The binder covers one face of a helix in a histidine kinase from Rhizobium, a strip with alanine, leucine and tyrosine in the middle and charged side chains along its edge and at both ends. All structures and binding effects here are predicted by computation, and none comes from an experiment.

The target sequence, possibly a single domain of the protein: MGMMKADIDIANISEERGKQLAALARLVTYAREVAEELGVDDARDKLDIALSTLVHELNVTMLSVRRL

The starting design, an 88-residue minibinder: SMVRAILRHLTGIYEDLKEAGGNVSPSLLRIYKKAITVILENAKSVMPDDPEIQKAADSLLETIKTSDDSDEIKDSLEEFLKVIEKRA

Predicted starting complex, target first:
């Protein structure tokens, strides 16, 4: 149980980071949709790559929370 | 359409803030403020001659600038959503 306090702190930091990444992913998803609407295909494709990176980072973050 | 994209993503942010129940860290709130700002500036650009949209967007932008209360921002965002729903 002494290790529990440090594990709780790590879980809280990881959960906060996950919320931040999700909020950022929402903004990037919006930007991708706008780029698609405007027909700017290169920008949309680059935003897709950014979104994939954010989703990967979110998955890594959420796995850290679940392990705790 | 652009108006529907604006509505969809602002509704998503509204629902996130509502679910949080006021429990939003300063860092997270800053991200939401930036996201709302970007989307609102687009709304104003897409509907430049709509005085109800301009007024509601400016009111929400002012709330974002002057408040750190996520519930206050949520309520102002809801008011904007009521206005833009009529255009979707």
């Amino acid at each position: 149980m002494g290790m529990m306090k440090a594990d709780i702190d790590i879980a809280n930091i990881s959960e906060e980071r996950g919320k931040q990444l999700a909020a950022l992913a929402r903004l990037v998803t919006y930007a991708r949709e706008v780029a698609e609407e405007l027909g700017v295909d290169d920008a949309r494709d680059k935003l897709d790559i950014a979104l994939s990176t954010l989703v990967h980072e979110l998955n890594v973050t959420m796995l850290s929370v679940r392990r705790l | 359409s652009m108006v529907r994209a604006i509505l969809r993503h602002l509704t998503g942010i509204y629902e996130d803030l509502k679910e949080a129940g006021g429990n939003v860290s300063p860092s997270l709130l800053r991200i939401y403020k930036k996201a709302i700002t970007v989307i609102l500036e687009n709304a104003k650009s897409v509907m430049p001659d709509d005085p109800e949209i301009q007024k509601a967007a400016d009111s929400l932008l002012e709330t974002i600038k002057t408040s750190d209360d996520s519930d206050e921002i949520k309520d102002s965002l809801e008011e904007f959503l009521k206005v833009i729903e009529k255009r979707a």

On binder helix 1, Arg8 and Asp16 form salt bridges with target Glu33 and Arg26, while His9 lies against Thr29 and Tyr30 and hydrogen-bonds to Glu33. Helix 2 lays mostly nonpolar side chains along the target from Lys19 to Tyr30. Each design below builds on the best design so far. Swapped residues always belong to the binder, and the residues they touch belong to the target.

The first design swaps Arg8 to Tyr, Leu28 to Trp and Ala35 to Val. Arg8 pairs with Glu33, while on helix 2 Leu28 rests on Lys19 and Gln20, and Ala35 on Leu27. The predicted effect is strongly negative. No reliable binding mode emerges, perhaps because a charge pair disappears while two packing positions get bulkier.

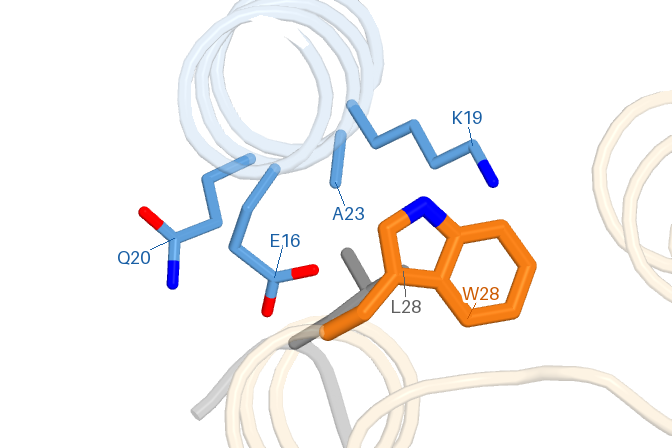
Leu28 to Trp near target Glu16, Lys19, Gln20 and Ala23, with the old side chain gray, the new one orange and target residues blue. Only one of the repeated predictions is pictured each time, with dashes for its possible hydrogen bonds; some don't hold up in repeat predictions, and the text doesn't count them.

On helix 2, Ser27 to Ala and Ile39 to Lys replace a residue grazing Gln20 and one lying against Tyr30. This is predicted to weaken binding. The binder's placement becomes uncertain, possibly because lysine is costly to bury.

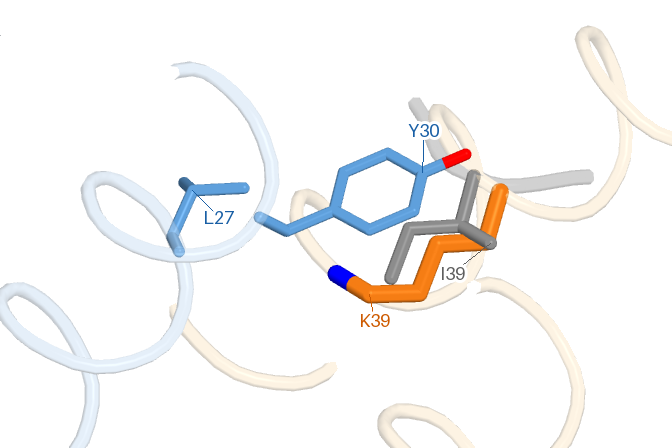
Ile39 to Lys beside target Leu27 and Tyr30.

Next come Ala5 to Arg, Asp16 to Trp and Ser25 to Tyr. Ala5 touches Glu33, Asp16 pairs with Arg26, and Ser25, in a loop, hydrogen-bonds to Glu16. The design is predicted to bind far worse. It has no clear docking position, and trading two small polar partners for large rings is a plausible cause.

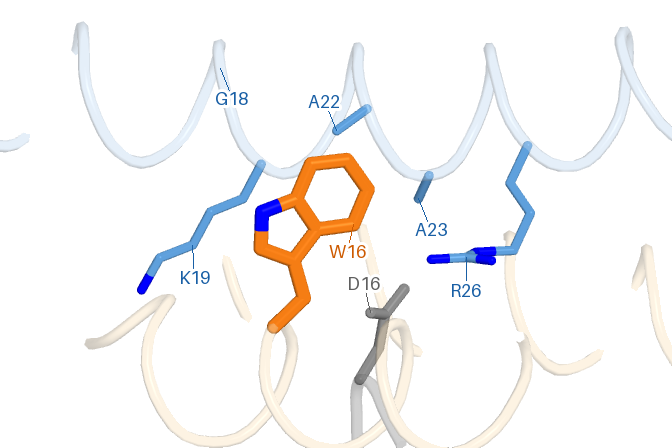
Asp16 to Trp, overlaid on the earlier pose, near target Lys19, Ala22 and Arg26.

Ala5 to Leu, Arg8 to Phe and His9 to Phe change the helix 1 residues that meet Glu33. Together they are predicted to be very damaging. The complex is poorly defined, probably because none of the new side chains can hydrogen-bond to that carboxylate.

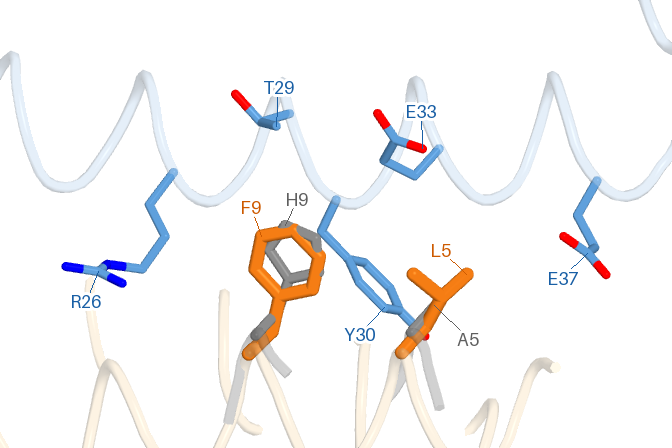
His9 to Phe and Ala5 to Leu near target Thr29, Tyr30 and Glu33.

Another design combines His9 to Lys, Gly12 to Tyr and Ile31 to Tyr. His9 meets Thr29, Tyr30 and Glu33, Gly12 skims Arg26, and Ile31 covers Gln20 and Ala23. The swaps are predicted to impair binding severely. The new contacts cannot be trusted, but two added tyrosines may crowd the interface.

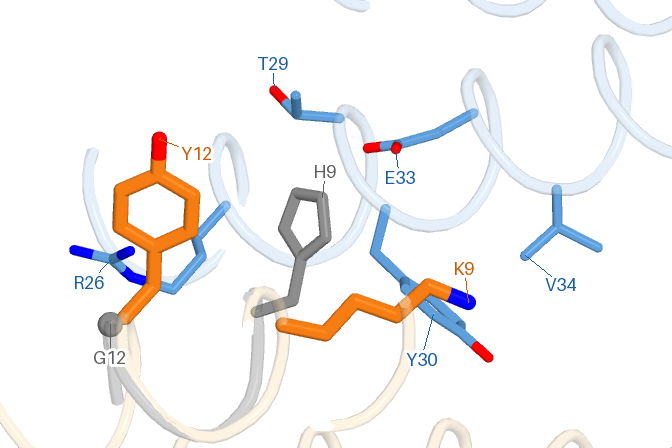
His9 to Lys and Gly12 to Tyr, overlaid on the earlier pose, near target Arg26, Tyr30 and Glu33.

Ile13 to Met and Ile39 to Met alter the side chains resting on Arg26 and Tyr30, respectively. The pair is predicted to improve binding, making this the best design so far. Both methionines keep those partners, and binder Ile6 and His9 gain contacts with Tyr30 and Arg26, respectively. Flexible, unbranched side chains may let the helices settle more closely, though neither swap can be credited alone.

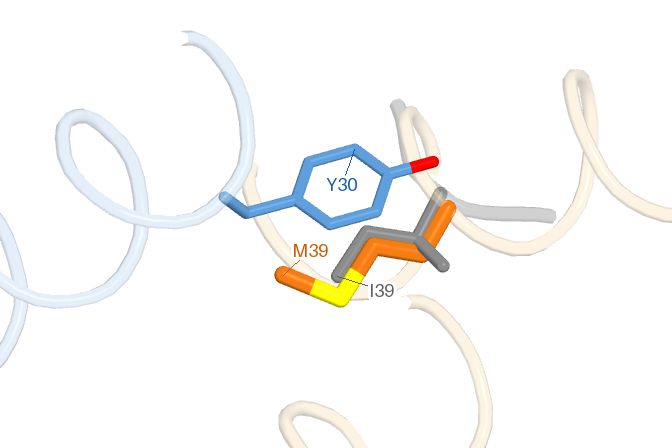
Ile39 to Met beside target Tyr30.

With both methionines in place, Arg8 to Lys changes the partner of Glu33, and Leu28 to Phe changes the residue on Lys19 and Gln20. The predicted effect is sharply negative. The binder cannot be placed reliably even though its charge is preserved, so arginine's reach or leucine's shape may matter.

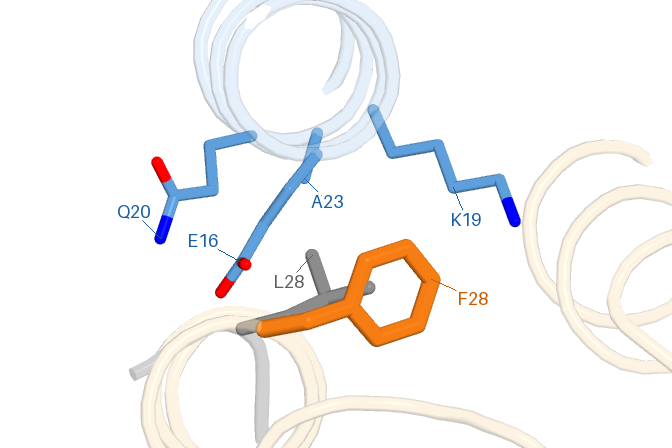
Leu28 to Phe near target Lys19 and Gln20.

Leu28 to Ile and Met39 to Ala act on the contacts with Lys19 and Gln20 and with Tyr30. They are predicted to weaken binding greatly. No dependable complex forms in the model, perhaps because alanine covers much less of the tyrosine ring.

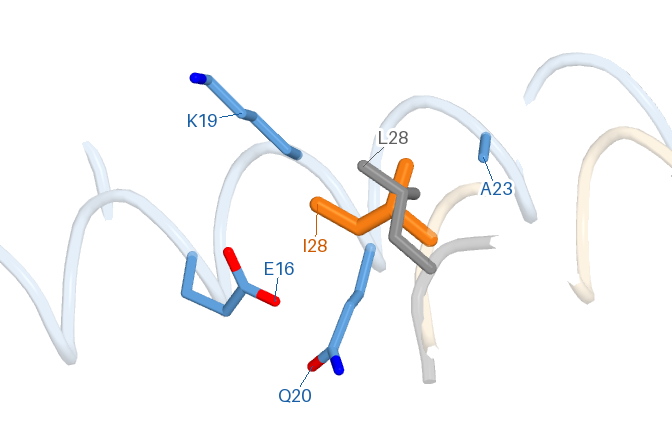
Leu28 to Ile near target Lys19 and Gln20.

Ser1 to Arg, Ala5 to Trp and Met39 to Ile follow. Ser1 just reaches Glu37, while Ala5 now sits against Tyr30, as does Met39. This design is predicted to bind much worse. Its docking is unresolved. Since the starting design accommodates Ile39, a crowding tryptophan is a reasonable suspect.

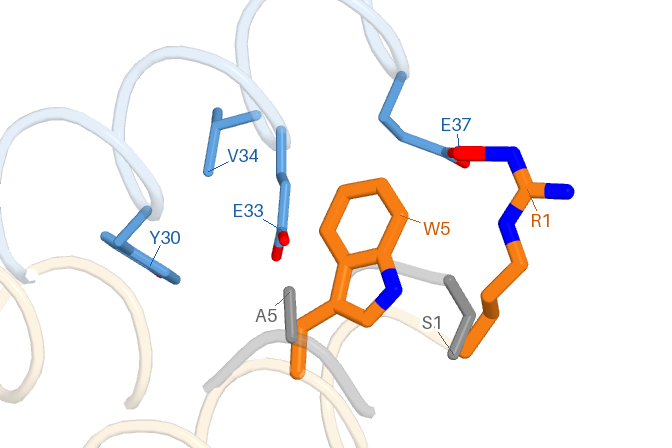
Ala5 to Trp and Ser1 to Arg near target Tyr30, Glu33 and Glu37.

Leu28 to Trp and Met39 to Val again replace the leucine on Lys19 and Gln20 and the methionine on Tyr30. The combination is predicted to be highly damaging. There is no convincing arrangement to inspect, but helix 2 may sit badly with more bulk at one end and less at the other.

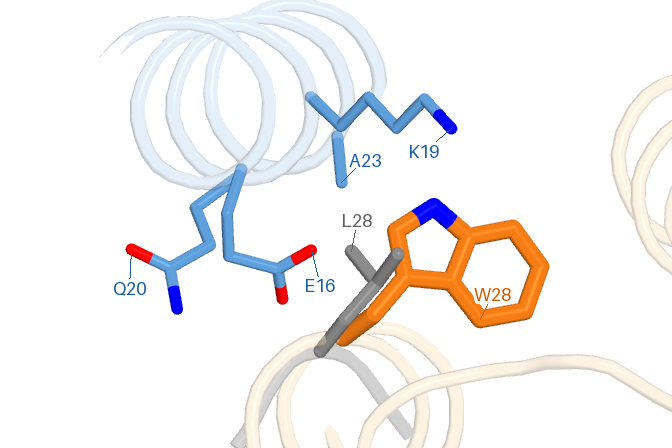
Leu28 to Trp among target Glu16, Lys19, Gln20 and Ala23.

Leu28 to Met, over Lys19 and Gln20, is paired with Ala35 to Leu, over Leu27. These swaps are predicted to impair binding heavily. The binding mode is unclear, and as with valine earlier, position 35 may lack room for the larger residue.

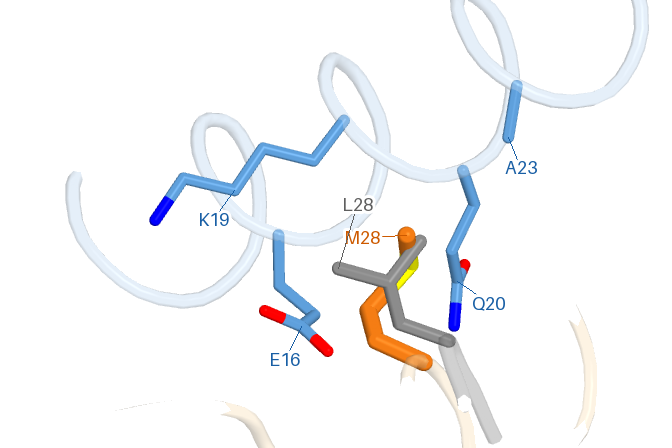
Leu28 to Met near target Lys19 and Gln20.

Ser1 to Asn, Ile6 to Trp and Leu28 to Gln affect a faint contact with Glu37, packing against Tyr30, and packing against Lys19 and Gln20. The predicted effect is negative by a wide margin. The binder has no settled position. Tryptophan could be too large here, or glutamine too polar.

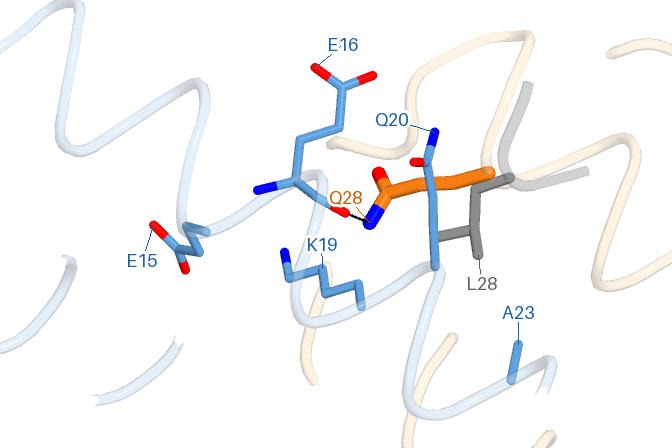
Leu28 to Gln near target Glu16, Lys19 and Gln20.

Early in helix 1, Met2 to Leu replaces a residue spanning Val34, Glu37 and Leu38, and Ile6 to Leu replaces one touching Tyr30. The result is predicted to bind far worse. Leu6 still meets Tyr30, but Leu2 only brushes Val34, which suggests that methionine's length is useful at this end.

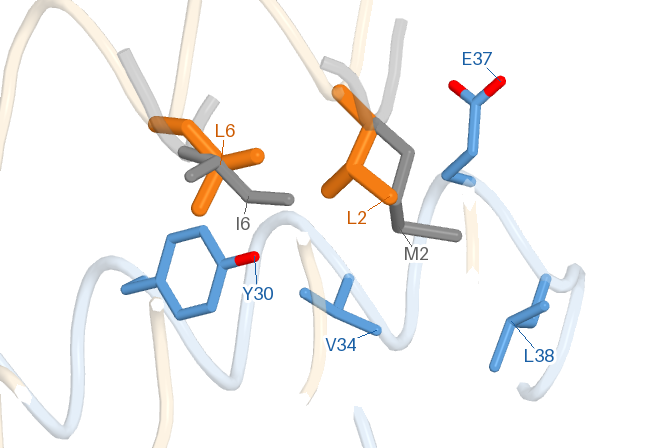
Met2 to Leu and Ile6 to Leu near target Tyr30, Val34, Glu37 and Leu38.

Ser27 to Gly, Lys34 to Leu and Val38 to Ile all fall on helix 2. Ser27 grazes Gln20, Lys34 has no lasting partner, and Val38 now only skims Leu27 and Tyr30. The set is predicted to strengthen binding, and all three swaps carry forward. Gly27 and Ile38 remain marginal contacts, while Leu34 settles against Leu27. That added nonpolar contact is the likeliest explanation, although it is not tested alone.

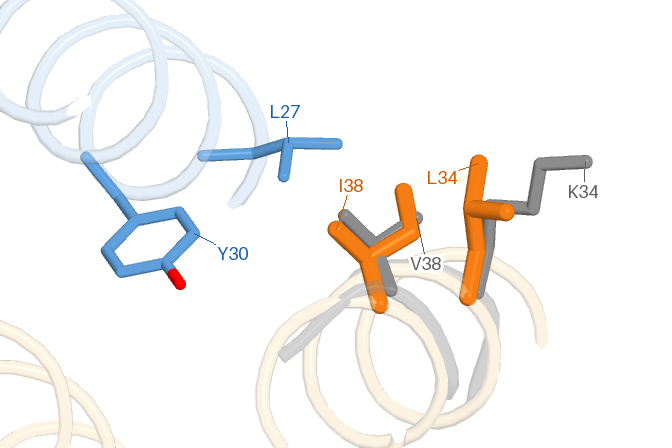
Val38 to Ile and Lys34 to Leu beside target Leu27 and Tyr30.

Arg8 to Met, Asp16 to Gln and Ala35 to Lys replace the partners of Glu33, Arg26 and Leu27. This is predicted to be severely damaging. No trustworthy pose remains, plausibly because both salt bridges are removed and a charge faces a leucine.

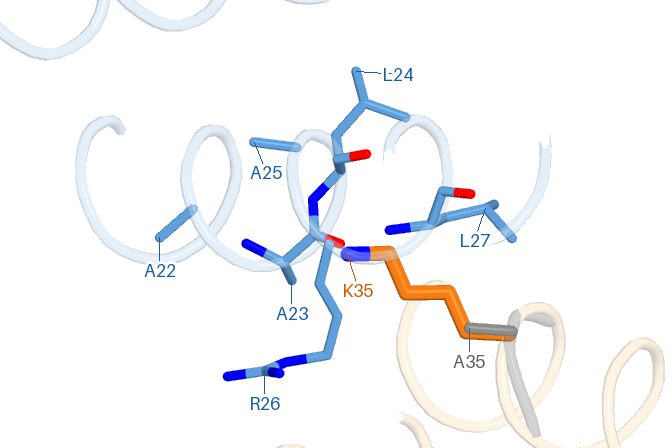
Ala35 to Lys, overlaid on the earlier pose, near target Ala23, Arg26 and Leu27.

Then come Leu7 to His, Met13 to Ile and Ala35 to Gly. Leu7, on helix 1, has no consistent target contact, Met13 lies on Arg26, and Ala35 on Leu27. The predicted effect is positive, and this becomes the best design so far. His7 stays off the target, Ile13 keeps Arg26, Gly35 hardly reaches Leu27, and binder His9 loses its Arg26 contact. These contacts do not explain the gain.

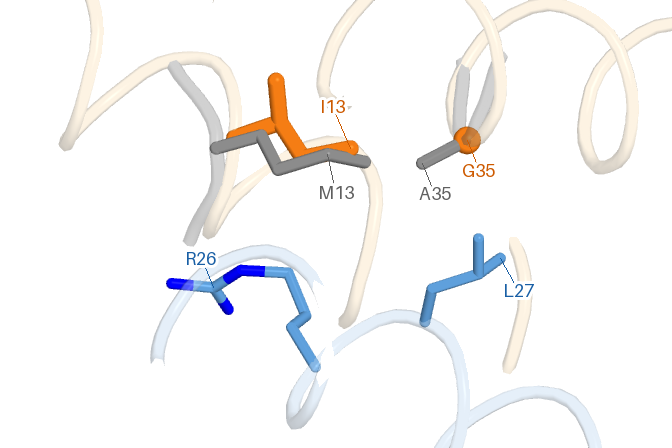
Met13 to Ile and Ala35 to Gly beside target Arg26 and Leu27.

Ile6 to Val, Leu28 to Ile and Met39 to Ala change two residues on Tyr30 and the one on Lys19 and Gln20. They are predicted to weaken binding substantially. All three keep their partners, and Ile28 adds Glu16. However, binder His9 gains Arg26 while losing Thr29 and Glu33, hydrogen bond included. Smaller side chains around Tyr30 may let helix 1 shift.

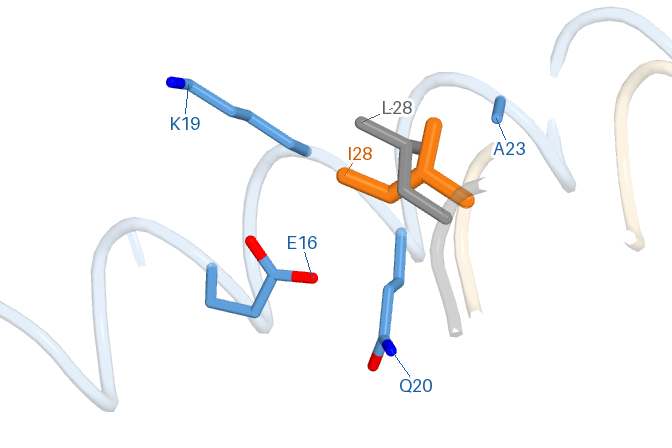
Leu28 to Ile near target Glu16, Lys19 and Gln20.

The best design overall carries Leu7 to His, Ser27 to Gly, Lys34 to Leu, Ala35 to Gly, Val38 to Ile and Ile39 to Met, with position 13 back at isoleucine. It is predicted to bind far better than the start, and its interface is modelled with confidence.

Its sequence: SMVRAIHRHLTGIYEDLKEAGGNVSPGLLRIYKLGITIMLENAKSVMPDDPEIQKAADSLLETIKTSDDSDEIKDSLEEFLKVIEKRA

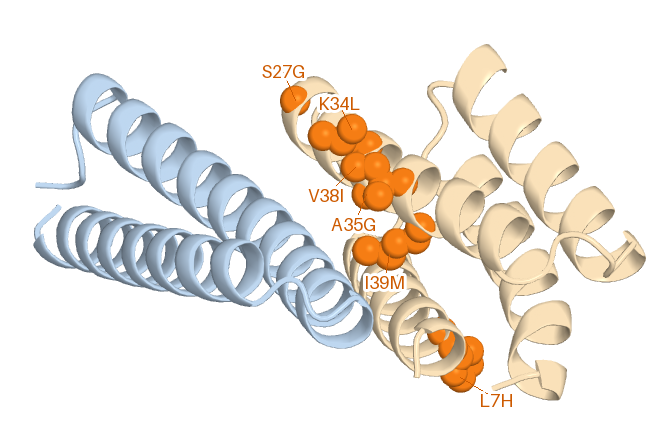
The final complex, with the target pale blue, the binder pale orange and side chains that differ from the start as orange spheres.

For this target, the predictions favor a nonpolar center held between polar anchors, though every swap comes with others and single-position preferences are inferences. In the center, they favor binder Ile6 and Met39 around target Tyr30, Leu34 on target Leu27, and glycine or alanine at binder position 35. Toward the ends, they favor a long Met2 over target Val34 and Glu37, and Leu28 over target Lys19 and Gln20, with binder Ile31 and Tyr32 covering target Ala23.

The favored designs also keep binder Arg8 and His9 on target Glu33, Asp16 and a nonpolar residue 13 on target Arg26, and the hydrogen bonds from binder Ser25 and Asn42 to target Glu16 and Tyr30. The predictions disfavor designs that add aromatic bulk to this face, remove the salt bridges, replace Leu28, enlarge position 35, or put a short or charged side chain at position 39.